Substitutions in an antibody Fv modelled against an acyl-CoA thioester hydrolase

The starting design is an antibody Fv that sits across a helix near the C-terminus of an Alteromonadaceae acyl-CoA thioester hydrolase, with the heavy chain making most of the contact. All structures and effects on binding described here are computed predictions, presumably reasonable but never measured.

Target sequence: MDNDMFGHVNNVNYYSYFDTIINQFLIEQGGFEPLTSSQIGFIVESSCRYLSPVSYPEKLVGGLRIGKIGNSSVNYEVGIFKEHGDTASAVGNLTHVFVDRHTHQPTPIKGKMRQAMLSAMVSVED

Starting design: VH: EVQLLESGGGLVQPGGSLRLSCAASGFTFDDYLMSWVRQAPGKGLEWVSSITWNNYYKYYADSVKGRFTISRDNSKNTLYLQMNSLRAEDTAVYYCARIDVLDDETGFVLDVWGQGTTVTVSS VL: QAVLTQPASLSASPGASASLTCTLRSGLNVGRFNIYWYQQKPGSPPQYLLRYKSDSKKQQGSGVPSRFSGSKDASANAGILLISGLQSEDEADYYCMIGNVKSIVFGGGTKLTVL

Folding the sequences together gives this model.
Amino acid sequence: MDNDMFGHVNNVNYYSYFDTIINQFLIEQGGFEPLTSSQIGFIVESSCRYLSPVSYPEKLVGGLRIGKIGNSSVNYEVGIFKEHGDTASAVGNLTHVFVDRHTHQPTPIKGKMRQAMLSAMVSVED
Amino acid sequence: EVQLLESGGGLVQPGGSLRLSCAASGFTFDDYLMSWVRQAPGKGLEWVSSITWNNYYKYYADSVKGRFTISRDNSKNTLYLQMNSLRAEDTAVYYCARIDVLDDETGFVLDVWGQGTTVTVSS
Amino acid sequence: QAVLTQPASLSASPGASASLTCTLRSGLNVGRFNIYWYQQKPGSPPQYLLRYKSDSKKQQGSGVPSRFSGSKDASANAGILLISGLQSEDEADYYCMIGNVKSIVFGGGTKLTVL
């Protein structure tokens, strides 16, 4: 399981945590360079389910899986967990469409980025 | 041009260890997942293990989990398979194979294979 | 029960066609899988031939002649490798494969003899 520590949380917007987890994955596993990469992810859908309350000063960790991948699109499943919890406190479902940085036209996800996404996919049969 | 060359095979007793190497040339090594596939004498192909470009995700067949460790050194363009607690059923030709991801959805392919190195586990 | 089942052998005449099957076990639906095919000649490593999911989602390996093609038989829950215009050089072992980058499964292989 690929988890990151967020430290202590005071009931801030989970979407900022989802964005951090996704960007971290793209950079570390996908080889994404935020300032120079030729393509960027554009959010086209997002949702959040709040499953259990989290109280200050509990520490949180994040996990990410890829739900579906298309030619230019990718769906992220993001979980927020209490540091020692084994069930998610919140779950995000977010979709990127990757576009050319300058023209904003959809471009295929390739190379290390697609490799990382396939490696983190939730298997349908699992 | 694009080549994979395995080495490190040999004869070993049950319970022993071997380390296989696969030297890659003719392509940008860290652009690809890599894998090991084995073939016992007179038998079919069996996937053994795969690894991502950066050593982060490593996957194993159930038959080798806990005994084999895949790794890579991108500075040397080399893939490794550390095989511990070897058993007679591990006897096979071990192939190094490159995994190329395709541009559509979940497609991928083992597009380049080495010639293989033979591992024999016998008392 | 094996995940993928292939007949052990198949024979066909030069110039004829051979239809090699790769049957998925009960509980798996061939329609949902990419079916990959590899050729292996004696003393040589396997070589990638093609991938087939559907007529719009398929890919031929580099340098693989168009007389090799993929299809599916949904009623048999099987992937099909069709080799038309058989040549003596097509005599080889043929393996099907399914899975994802995290878990790969090969069939047992079919020895094709061209007589």
């Amino acid at each position: 399981m690929d988890n990151d520590m967020f430290g202590h949380v005071n009931n801030v917007n989970y979407y900022s945590y989802f964005d951090t987890i996704i960007n971290q994955f793209l950079i570390e596993q996908g080889g994404f360079e935020p300032l120079t990469s030729s393509q960027i992810g554009f959010i086209v859908e997002s949702s959040c389910r709040y499953l259990s309350p989290v109280s200050y000063p509990e520490k949180l960790v994040g996990g990410l899986r890829i739900g579906k991948i298309g030619n230019s699109s990718v769906n992220y499943e993001v979980g927020i967990f209490k540091e020692h919890g084994d069930t998610a406190s919140a779950v995000g479902n977010l979709t990127h469409v990757f576009v050319d940085r300058h023209t904003h036209q959809p471009t295929p996800i390739k190379g290390k980025m697609r490799q990382a996404m396939l490696s983190a996919m939730v298997s349908v049969e699992d | 041009e694009v080549q994979l060359l395995e080495s490190g095979g040999g004869l070993v007793q049950p319970g022993g260890s071997l380390r296989l190497s696969c030297a890659a040339s003719g392509f940008t090594f860290d652009d690809y997942l890599m894998s090991w596939v084995r073939q016992a004498p007179g038998k079919g192909l069996e996937w053994v293990s795969s690894i991502t470009w950066n050593n982060y995700y490593k996957y194993y067949a159930d038959s080798v989990k806990g005994r084999f460790t895949i790794s890579r050194d991108n500075s040397k363009n080399t893939l490794y398979l550390q095989m511990n607690s070897l058993r007679a059923e591990d006897t096979a030709v071990y192939y190094c194979a490159r995994i190329d991801v395709l541009d559509d959805e979940t497609g991928f392919v083992l597009d380049v294979w080495g010639q293989g190195t033979t591992v024999t586990v016998s008392s | 029960q094996a995940v993928l089942t292939q007949p052990a052998s198949l024979s066909a005449s030069p110039g004829a066609s051979a239809s090699l099957t790769c049957t998925l076990r009960s509980g798996l639906n061939v329609g949902r899988f990419n079916i990959y095919w590899y050729q292996q000649k004696p003393g040589s490593p396997p070589q990638y031939l093609l991938r087939y999911k559907s007529d719009s989602k398929k890919q031929q390996g580099s340098g693989v002649p168009s007389r090799f093609s993929g299809s599916k038989d949904a009623s048999a829950n099987a992937g099909i490798l069709l080799i038309s215009g058989l040549q003596s050089e097509d005599e080889a072992d043929y393996y099907c494969m399914i899975g994802n980058v995290k878990s790969i499964v090969f069939g047992g292989g079919t020895k094709l003899t061209v007589l």

Binder residues carry the prefix H: (heavy chain) or L: (light chain), target residues have no prefix, and numbering is sequential along each chain. The central helix presents K112, R114, Q115, L118 and S119. H:D31, H:L33, H:W53 and H:V101 gather around Q115, and H:D30 forms a salt bridge with K112. On one side, CDR-H2 reaches E28 and Q29 in a second helix. On the other, the light chain meets L118, S119 and the loop residues M121 and E125. Each variant is compared with its parent, the best design up to that point.

1. H:T106P alters a CDR-H3 threonine that rests against L118 and M121. The result is a predicted loss, and the starting design remains the parent. The variant cannot be placed reliably on the target, so its contacts are unknown. Proline restricts the backbone and may distort the loop in this sequence context.

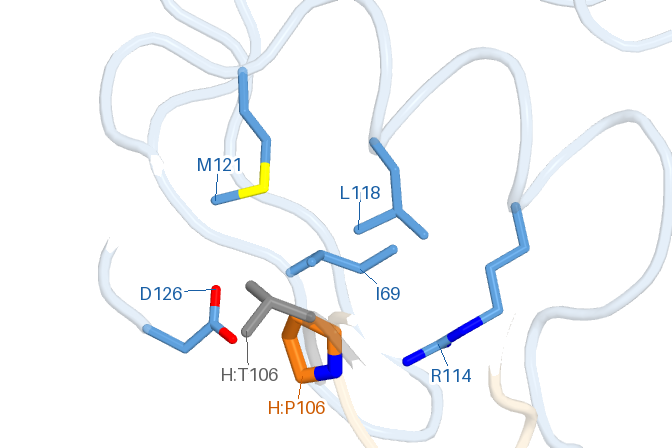
H:T106P near I69, R114, L118 and M121, with the old side chain in gray, the new one in orange and target residues in blue. Dashes in these pictures mark polar contacts in a single prediction; only those that persist from model to model count as bonds in the text.

2. H:L33Q and H:D104E change a CDR-H1 leucine that lies against Q115 and a CDR-H3 aspartate that grazes N71. Together they give a predicted loss and are dropped. No dependable binding geometry emerges. A polar amide may be a poor replacement for leucine beside Q115, but the two effects cannot be separated.

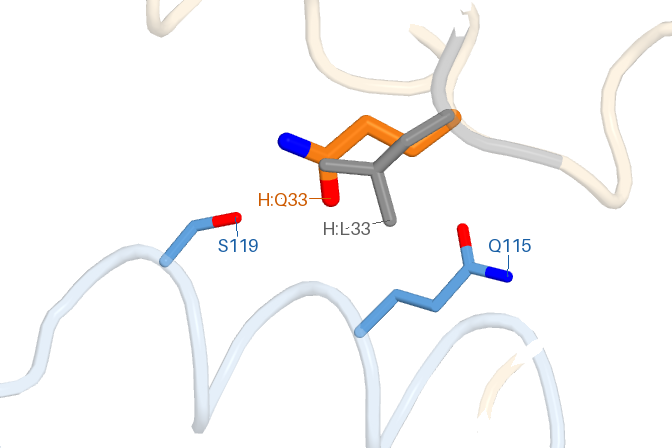
H:L33Q with target residues Q115 and S119.

3. H:V101L enlarges a CDR-H3 residue in contact with R114, Q115 and L118. Predicted binding is essentially unchanged, and the parent stays. Leucine meets the same residues, while H:Y57 gains contact with Q29 and H:Y56 loses its hydrogen bond and packing with D2. The site appears to have room for the extra carbon, with no net benefit in this background.

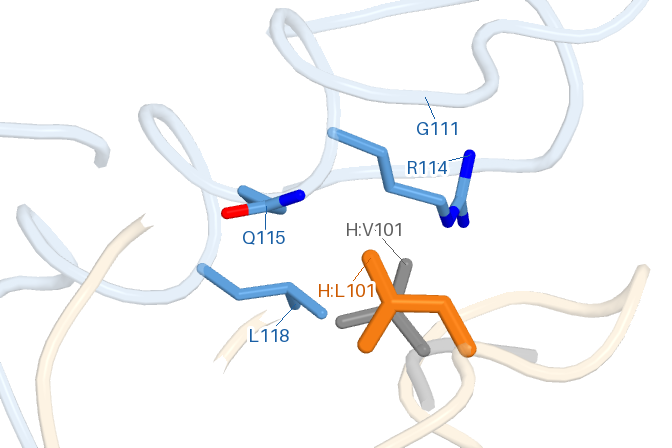
H:V101L among G111, R114, Q115 and L118.

4. H:D103P and H:T106P put two prolines into CDR-H3, where the aspartate touches K110 and the threonine touches L118 and M121. There is neither a clear predicted gain nor a loss, and the pair is not kept. H:P103 only brushes R114, and H:P106 lies against I69. H:D30 and H:W53 add packing with K112 and Q29, respectively, while H:Y56 leaves D2 and L:V101 leaves L118. Since H:T106P alone is a predicted loss, H:D103P seems to offset it, perhaps by reshaping the loop or removing a charge.

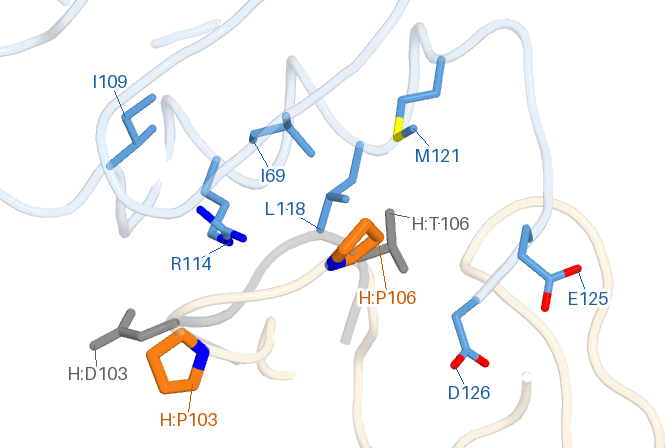
H:D103P and H:T106P with I69, I109, R114, L118 and M121.

5. H:Y59R replaces a CDR-H2 tyrosine that hydrogen-bonds to the S119 backbone, and H:D103Q replaces the aspartate beside K110. This variant brings a predicted gain and becomes the parent. H:R59 preserves the bond to S119, while H:Q103 keeps the K110 contact and adds a hydrogen bond to the I109 backbone. H:W53 also packs against Q29 and H:Y57 against A120, although H:Y56 loses D2. Glutamine is longer than aspartate and can donate a hydrogen bond, which plausibly suits this target loop, but neither substitution is tested alone.

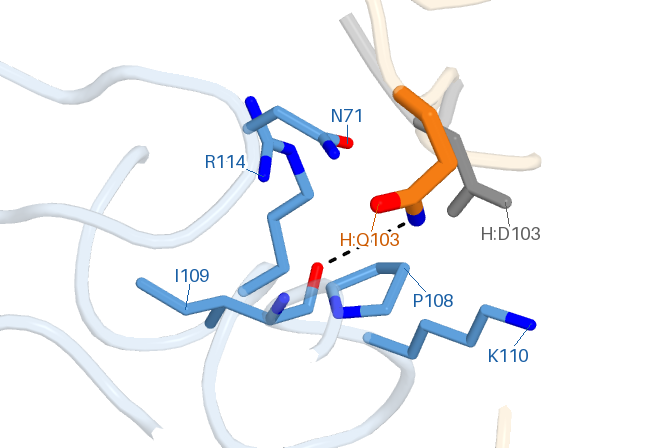
H:D103Q beside N71, P108, I109, K110 and R114.

6. H:L33M changes the leucine against Q115, and L:N100T changes a CDR-L3 asparagine in marginal contact with V124. A predicted gain follows, and both are carried forward. H:M33 stays against Q115, and L:T100 settles against V124. Flexible, nonpolar methionine may fit around Q115 more easily, and the threonine methyl group suits a valine neighbour. Either could account for the gain.

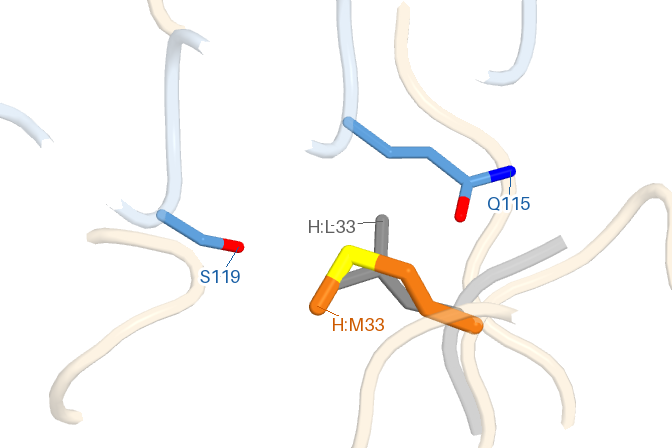
H:L33M next to Q115 and S119.

7. H:V101L is made in the current parent, where the valine still touches R114, Q115 and L118. Here it yields a predicted gain, and the variant becomes the parent. Leucine keeps those partners, and the surrounding interface draws in: H:D30 adds packing with K112 and a backbone hydrogen bond to Q115, and H:T52 meets Q115. The contrast with variant 3 suggests that the larger side chain depends on one or more of the intervening substitutions to be useful.

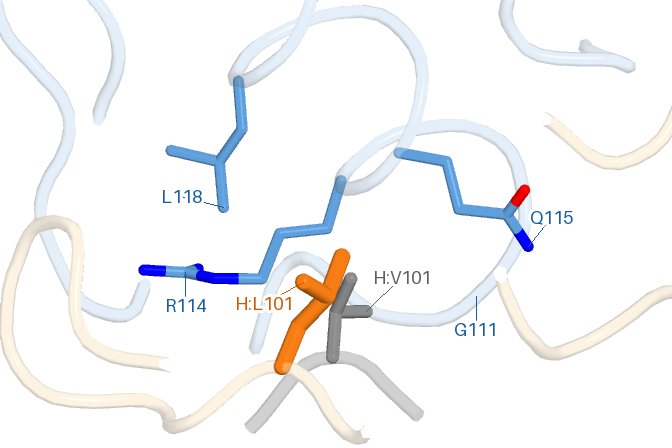
H:V101L with G111, R114, Q115 and L118.

8. H:N54S shortens a CDR-H2 asparagine that hydrogen-bonds to Q29 and to the backbone of E28. The predicted loss is large, and the asparagine is retained. The variant's position on the target is uncertain. Serine probably lacks the reach to reproduce both bonds made by the amide, which would loosen the hold on the second helix.

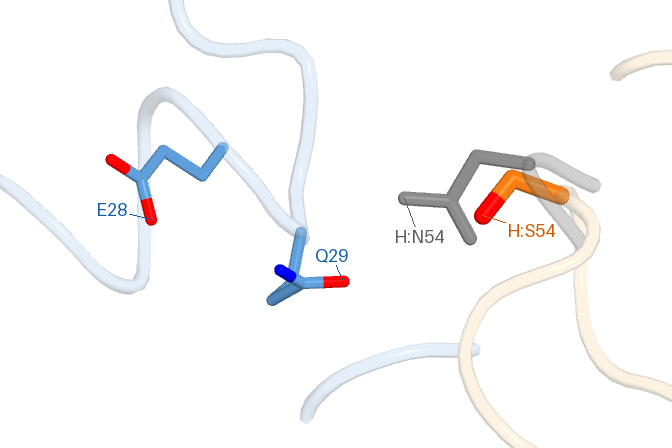
H:N54S overlaid on the parent's pose, near E28 and Q29.

9. H:E105I replaces a CDR-H3 glutamate whose backbone hydrogen-bonds to R114. It produces a large predicted loss and is discarded. Isoleucine keeps that bond and contacts I69, and L:T100 gains packing with V124. However, the backbone bonds from H:L102 to R114 and from H:D30 to Q115 disappear. A β-branched side chain may disturb the loop, and removing a negative charge near R114 may add to the cost.

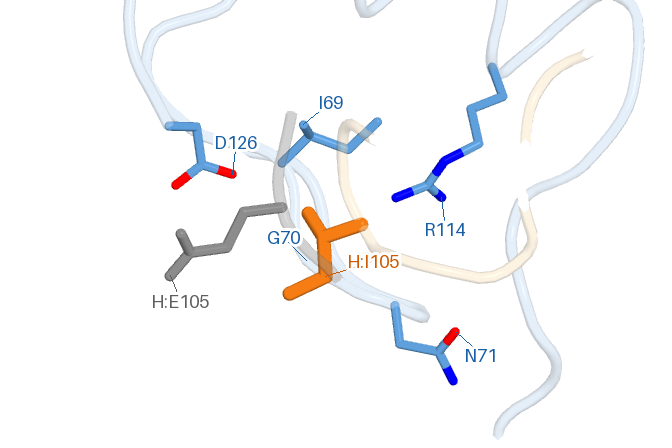
H:E105I with I69, G70, N71, R114 and D126.

10. H:W53D is combined with L:R32K. The CDR-H2 tryptophan lies against Q29, G31, K112 and Q115 and makes hydrogen bonds with Q29 and Q115, while the CDR-L1 arginine forms a salt bridge with E125 in this parent. The pair shows a large predicted loss and is not adopted. No trustworthy complex is obtained. Aspartate cannot fill the space of an indole ring spanning both helices, which is a likely cause, although the lysine may contribute.

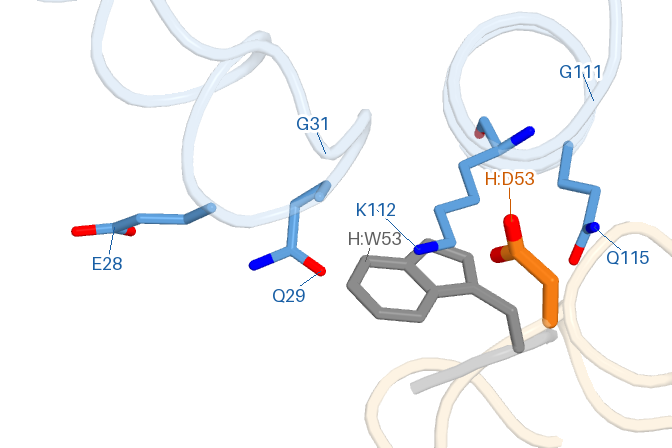
H:W53D overlaid on the parent's pose, among E28, Q29, G31, K112 and Q115.

11. H:T52H and H:Q103T change a CDR-H2 threonine touching Q115 and the glutamine that bonds to the I109 backbone and lies along K110 and R114. The outcome is a large predicted loss, so the parent stands. The modelled placement is too uncertain to assign contacts. Histidine could crowd Q115, or threonine could fall short of I109, and the variant does not distinguish these possibilities.

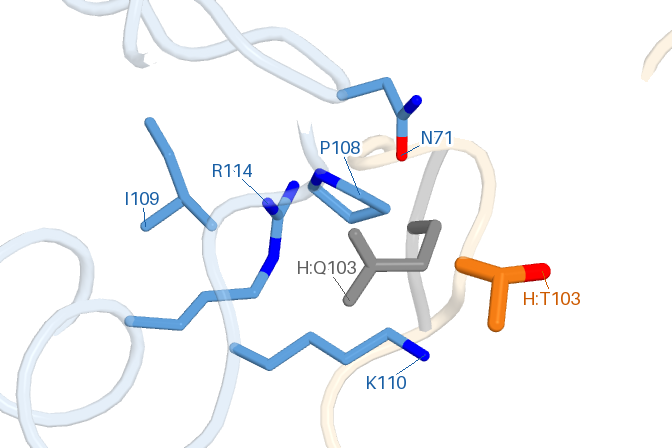
H:Q103T overlaid on the parent's pose, beside P108, I109, K110 and R114.

12. L:T100R and L:K102I both fall in CDR-L3. In this parent the threonine has no consistent target contact, whereas the lysine touches S119 and hydrogen-bonds to the M121 backbone. The variant registers a predicted loss and is set aside. L:R100 bonds to the backbones of S123 and E125 and contacts V124, but L:I102 keeps only the S119 contact. H:Y57 gains F25 and A116, while H:D30 loses its K112 packing and Q115 bond and H:W53 leaves G31. The new bonds to the target's tail apparently fail to repay the losses elsewhere.

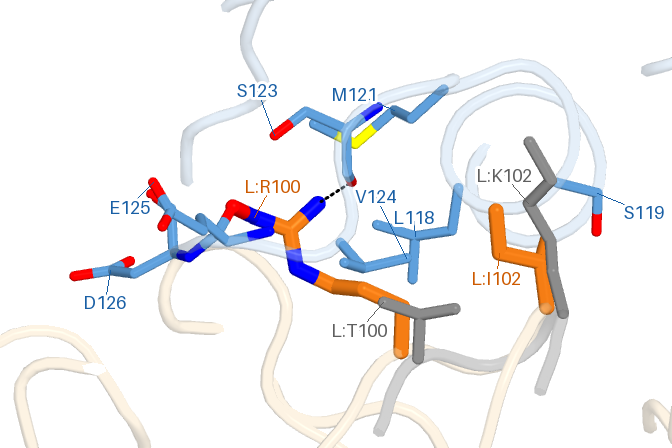
L:T100R and L:K102I with S119, M121, S123, V124 and E125.

13. H:T52Q lengthens the threonine that sits against Q115. This gives a predicted loss, and threonine stays. Glutamine hydrogen-bonds to Q29 instead, and H:Y57 gains F25 and A116. Meanwhile H:N54 loses its bond to E28, H:D30 its bond to Q115, and H:W53 its contact with G31. The longer side chain seems to displace neighbours that are already well placed.

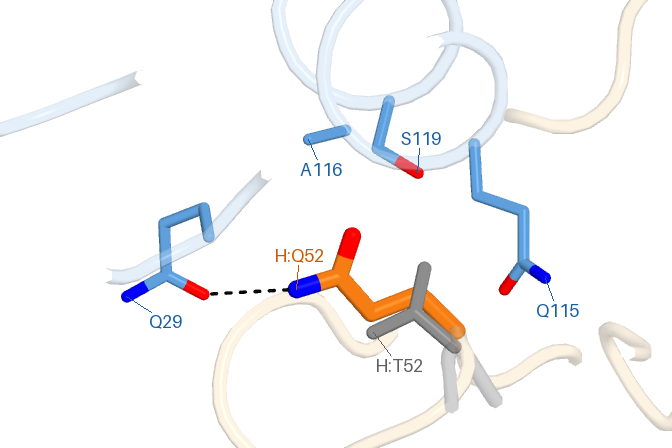
H:T52Q near Q29, Q115, A116 and S119.

14. H:Y32S removes a CDR-H1 aromatic ring that only skims Q115, and L:R32N replaces the arginine paired with E125. A large predicted loss results, and neither is kept. H:S32 remains marginal at Q115, and L:N32 hardly reaches E125. The K112 salt bridge passes from H:D30 to H:D31, H:D30 loses its bond to Q115, and H:Y57 gains F25 and A116. The missing E125 charge pair may be responsible, as may a loss of the tyrosine's support for CDR-H1.

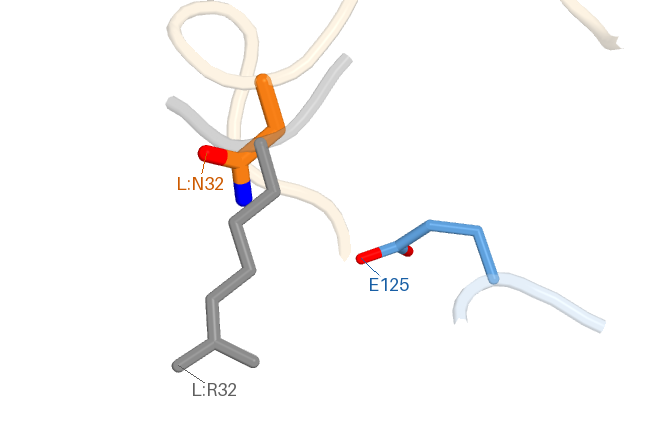
L:R32N beside E125.

15. L:V101T puts a hydroxyl in place of a methyl group on the CDR-L3 valine that contacts L118. The effect is a predicted loss, leaving the parent in place. Threonine lies against M121 instead. L:K102 loses both S119 and M121, and the H:E105 backbone no longer bonds to R114. Because valine and threonine are similar in shape, the result suggests a preference for a nonpolar surface next to L118.

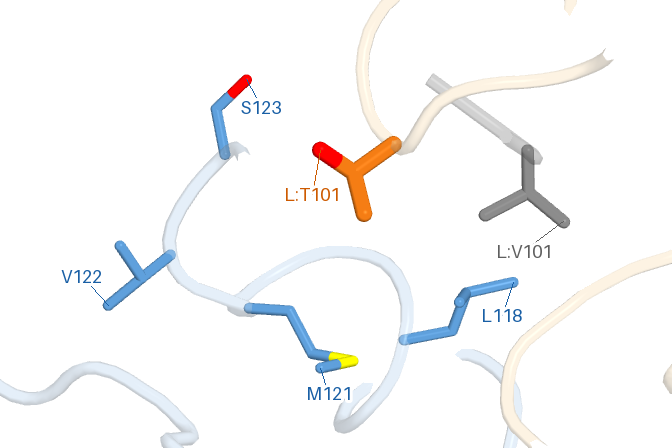
L:V101T with L118, M121, V122 and S123, with the parent overlaid on the variant's pose.

16. H:T106L and L:K102L replace the threonine against L118 and M121 and the lysine that touches S119 and bonds to M121. They incur a large predicted loss and are dropped. H:L106 contacts M121 and V124 but not L118, and L:L102 retains only S119. L:T100 gains V124, yet hydrogen bonds are lost between H:R59 and S119, H:L102 and R114, and H:D30 and Q115. Leucine cannot make the lysine's side-chain bond, and extra bulk in CDR-H3 may shift the binder, but their shares of the loss are unresolved.

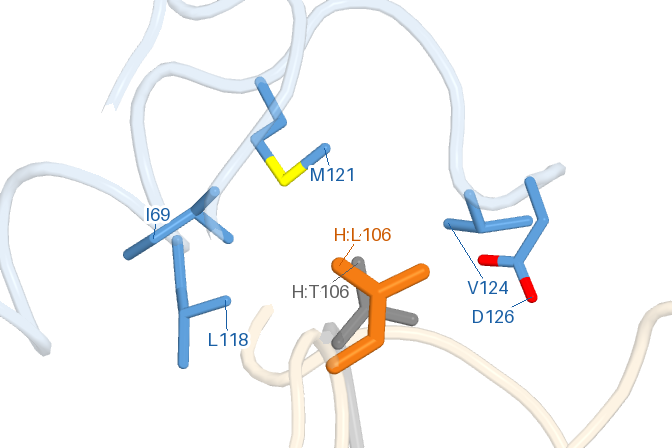
H:T106L among I69, L118, M121, V124 and D126.

17. L:F33Y adds a hydroxyl to the CDR-L1 phenylalanine resting against E125. Predicted binding is about level with the parent, which is retained. Tyrosine makes only slight contact with E125, and no other contacts change. This edge position appears to tolerate either ring.

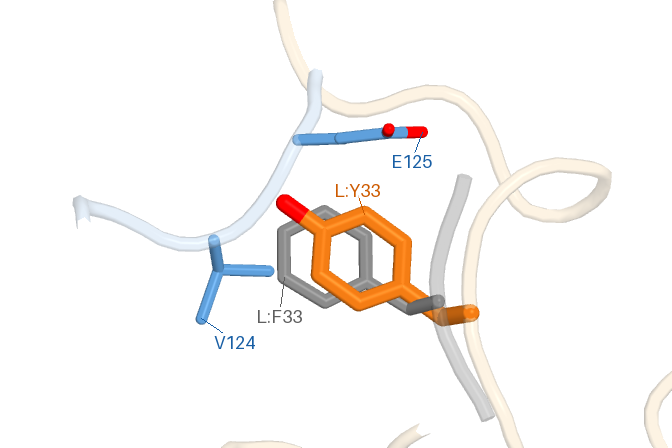
L:F33Y next to V124 and E125.

The best design overall is variant 7, which carries H:L33M, H:Y59R, H:V101L, H:D103Q and L:N100T. It shows a large predicted gain over the starting design, and its interface is modelled with moderate confidence.

Final design: VH: EVQLLESGGGLVQPGGSLRLSCAASGFTFDDYMMSWVRQAPGKGLEWVSSITWNNYYKRYADSVKGRFTISRDNSKNTLYLQMNSLRAEDTAVYYCARIDLLQDETGFVLDVWGQGTTVTVSS VL: QAVLTQPASLSASPGASASLTCTLRSGLNVGRFNIYWYQQKPGSPPQYLLRYKSDSKKQQGSGVPSRFSGSKDASANAGILLISGLQSEDEADYYCMIGTVKSIVFGGGTKLTVL

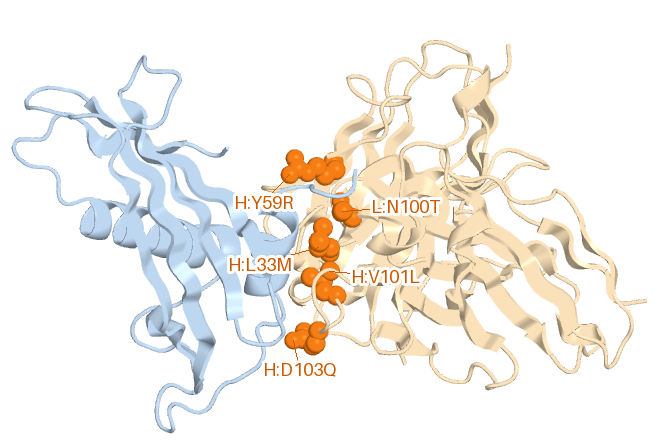
The whole final complex, with the target in pale blue, the binder in pale orange and side chains that differ from the start as orange spheres.

The predictions favor a binder that covers Q115 and L118 with nonpolar side chains and surrounds them with hydrogen bonds, many involving the target's backbone. H:M33, H:L101 and L:V101 supply the nonpolar contact, although the benefit of H:L101 depends on its background. A large aromatic at H:W53 spans the two helices, and the amide of H:N54 holds E28 and Q29. Long polar side chains at H:Q103, H:R59 and L:K102 reach the backbones of I109, S119 and M121, while H:D30 and L:R32 complement the charges of K112 and E125. Single substitutions support keeping H:N54, H:E105, L:V101 and a compact H:T52, whereas most other preferences rest on paired substitutions or modelled contacts alone.

The predictions disfavor shortening the hydrogen-bonding side chains, adding polarity beside L118, enlarging H:T52, and placing branched hydrophobic residues at H:E105 or L:K102. New contacts with I69 or the target's tail bring no predicted gain when the hydrogen bonds around R114 and Q115 are given up for them.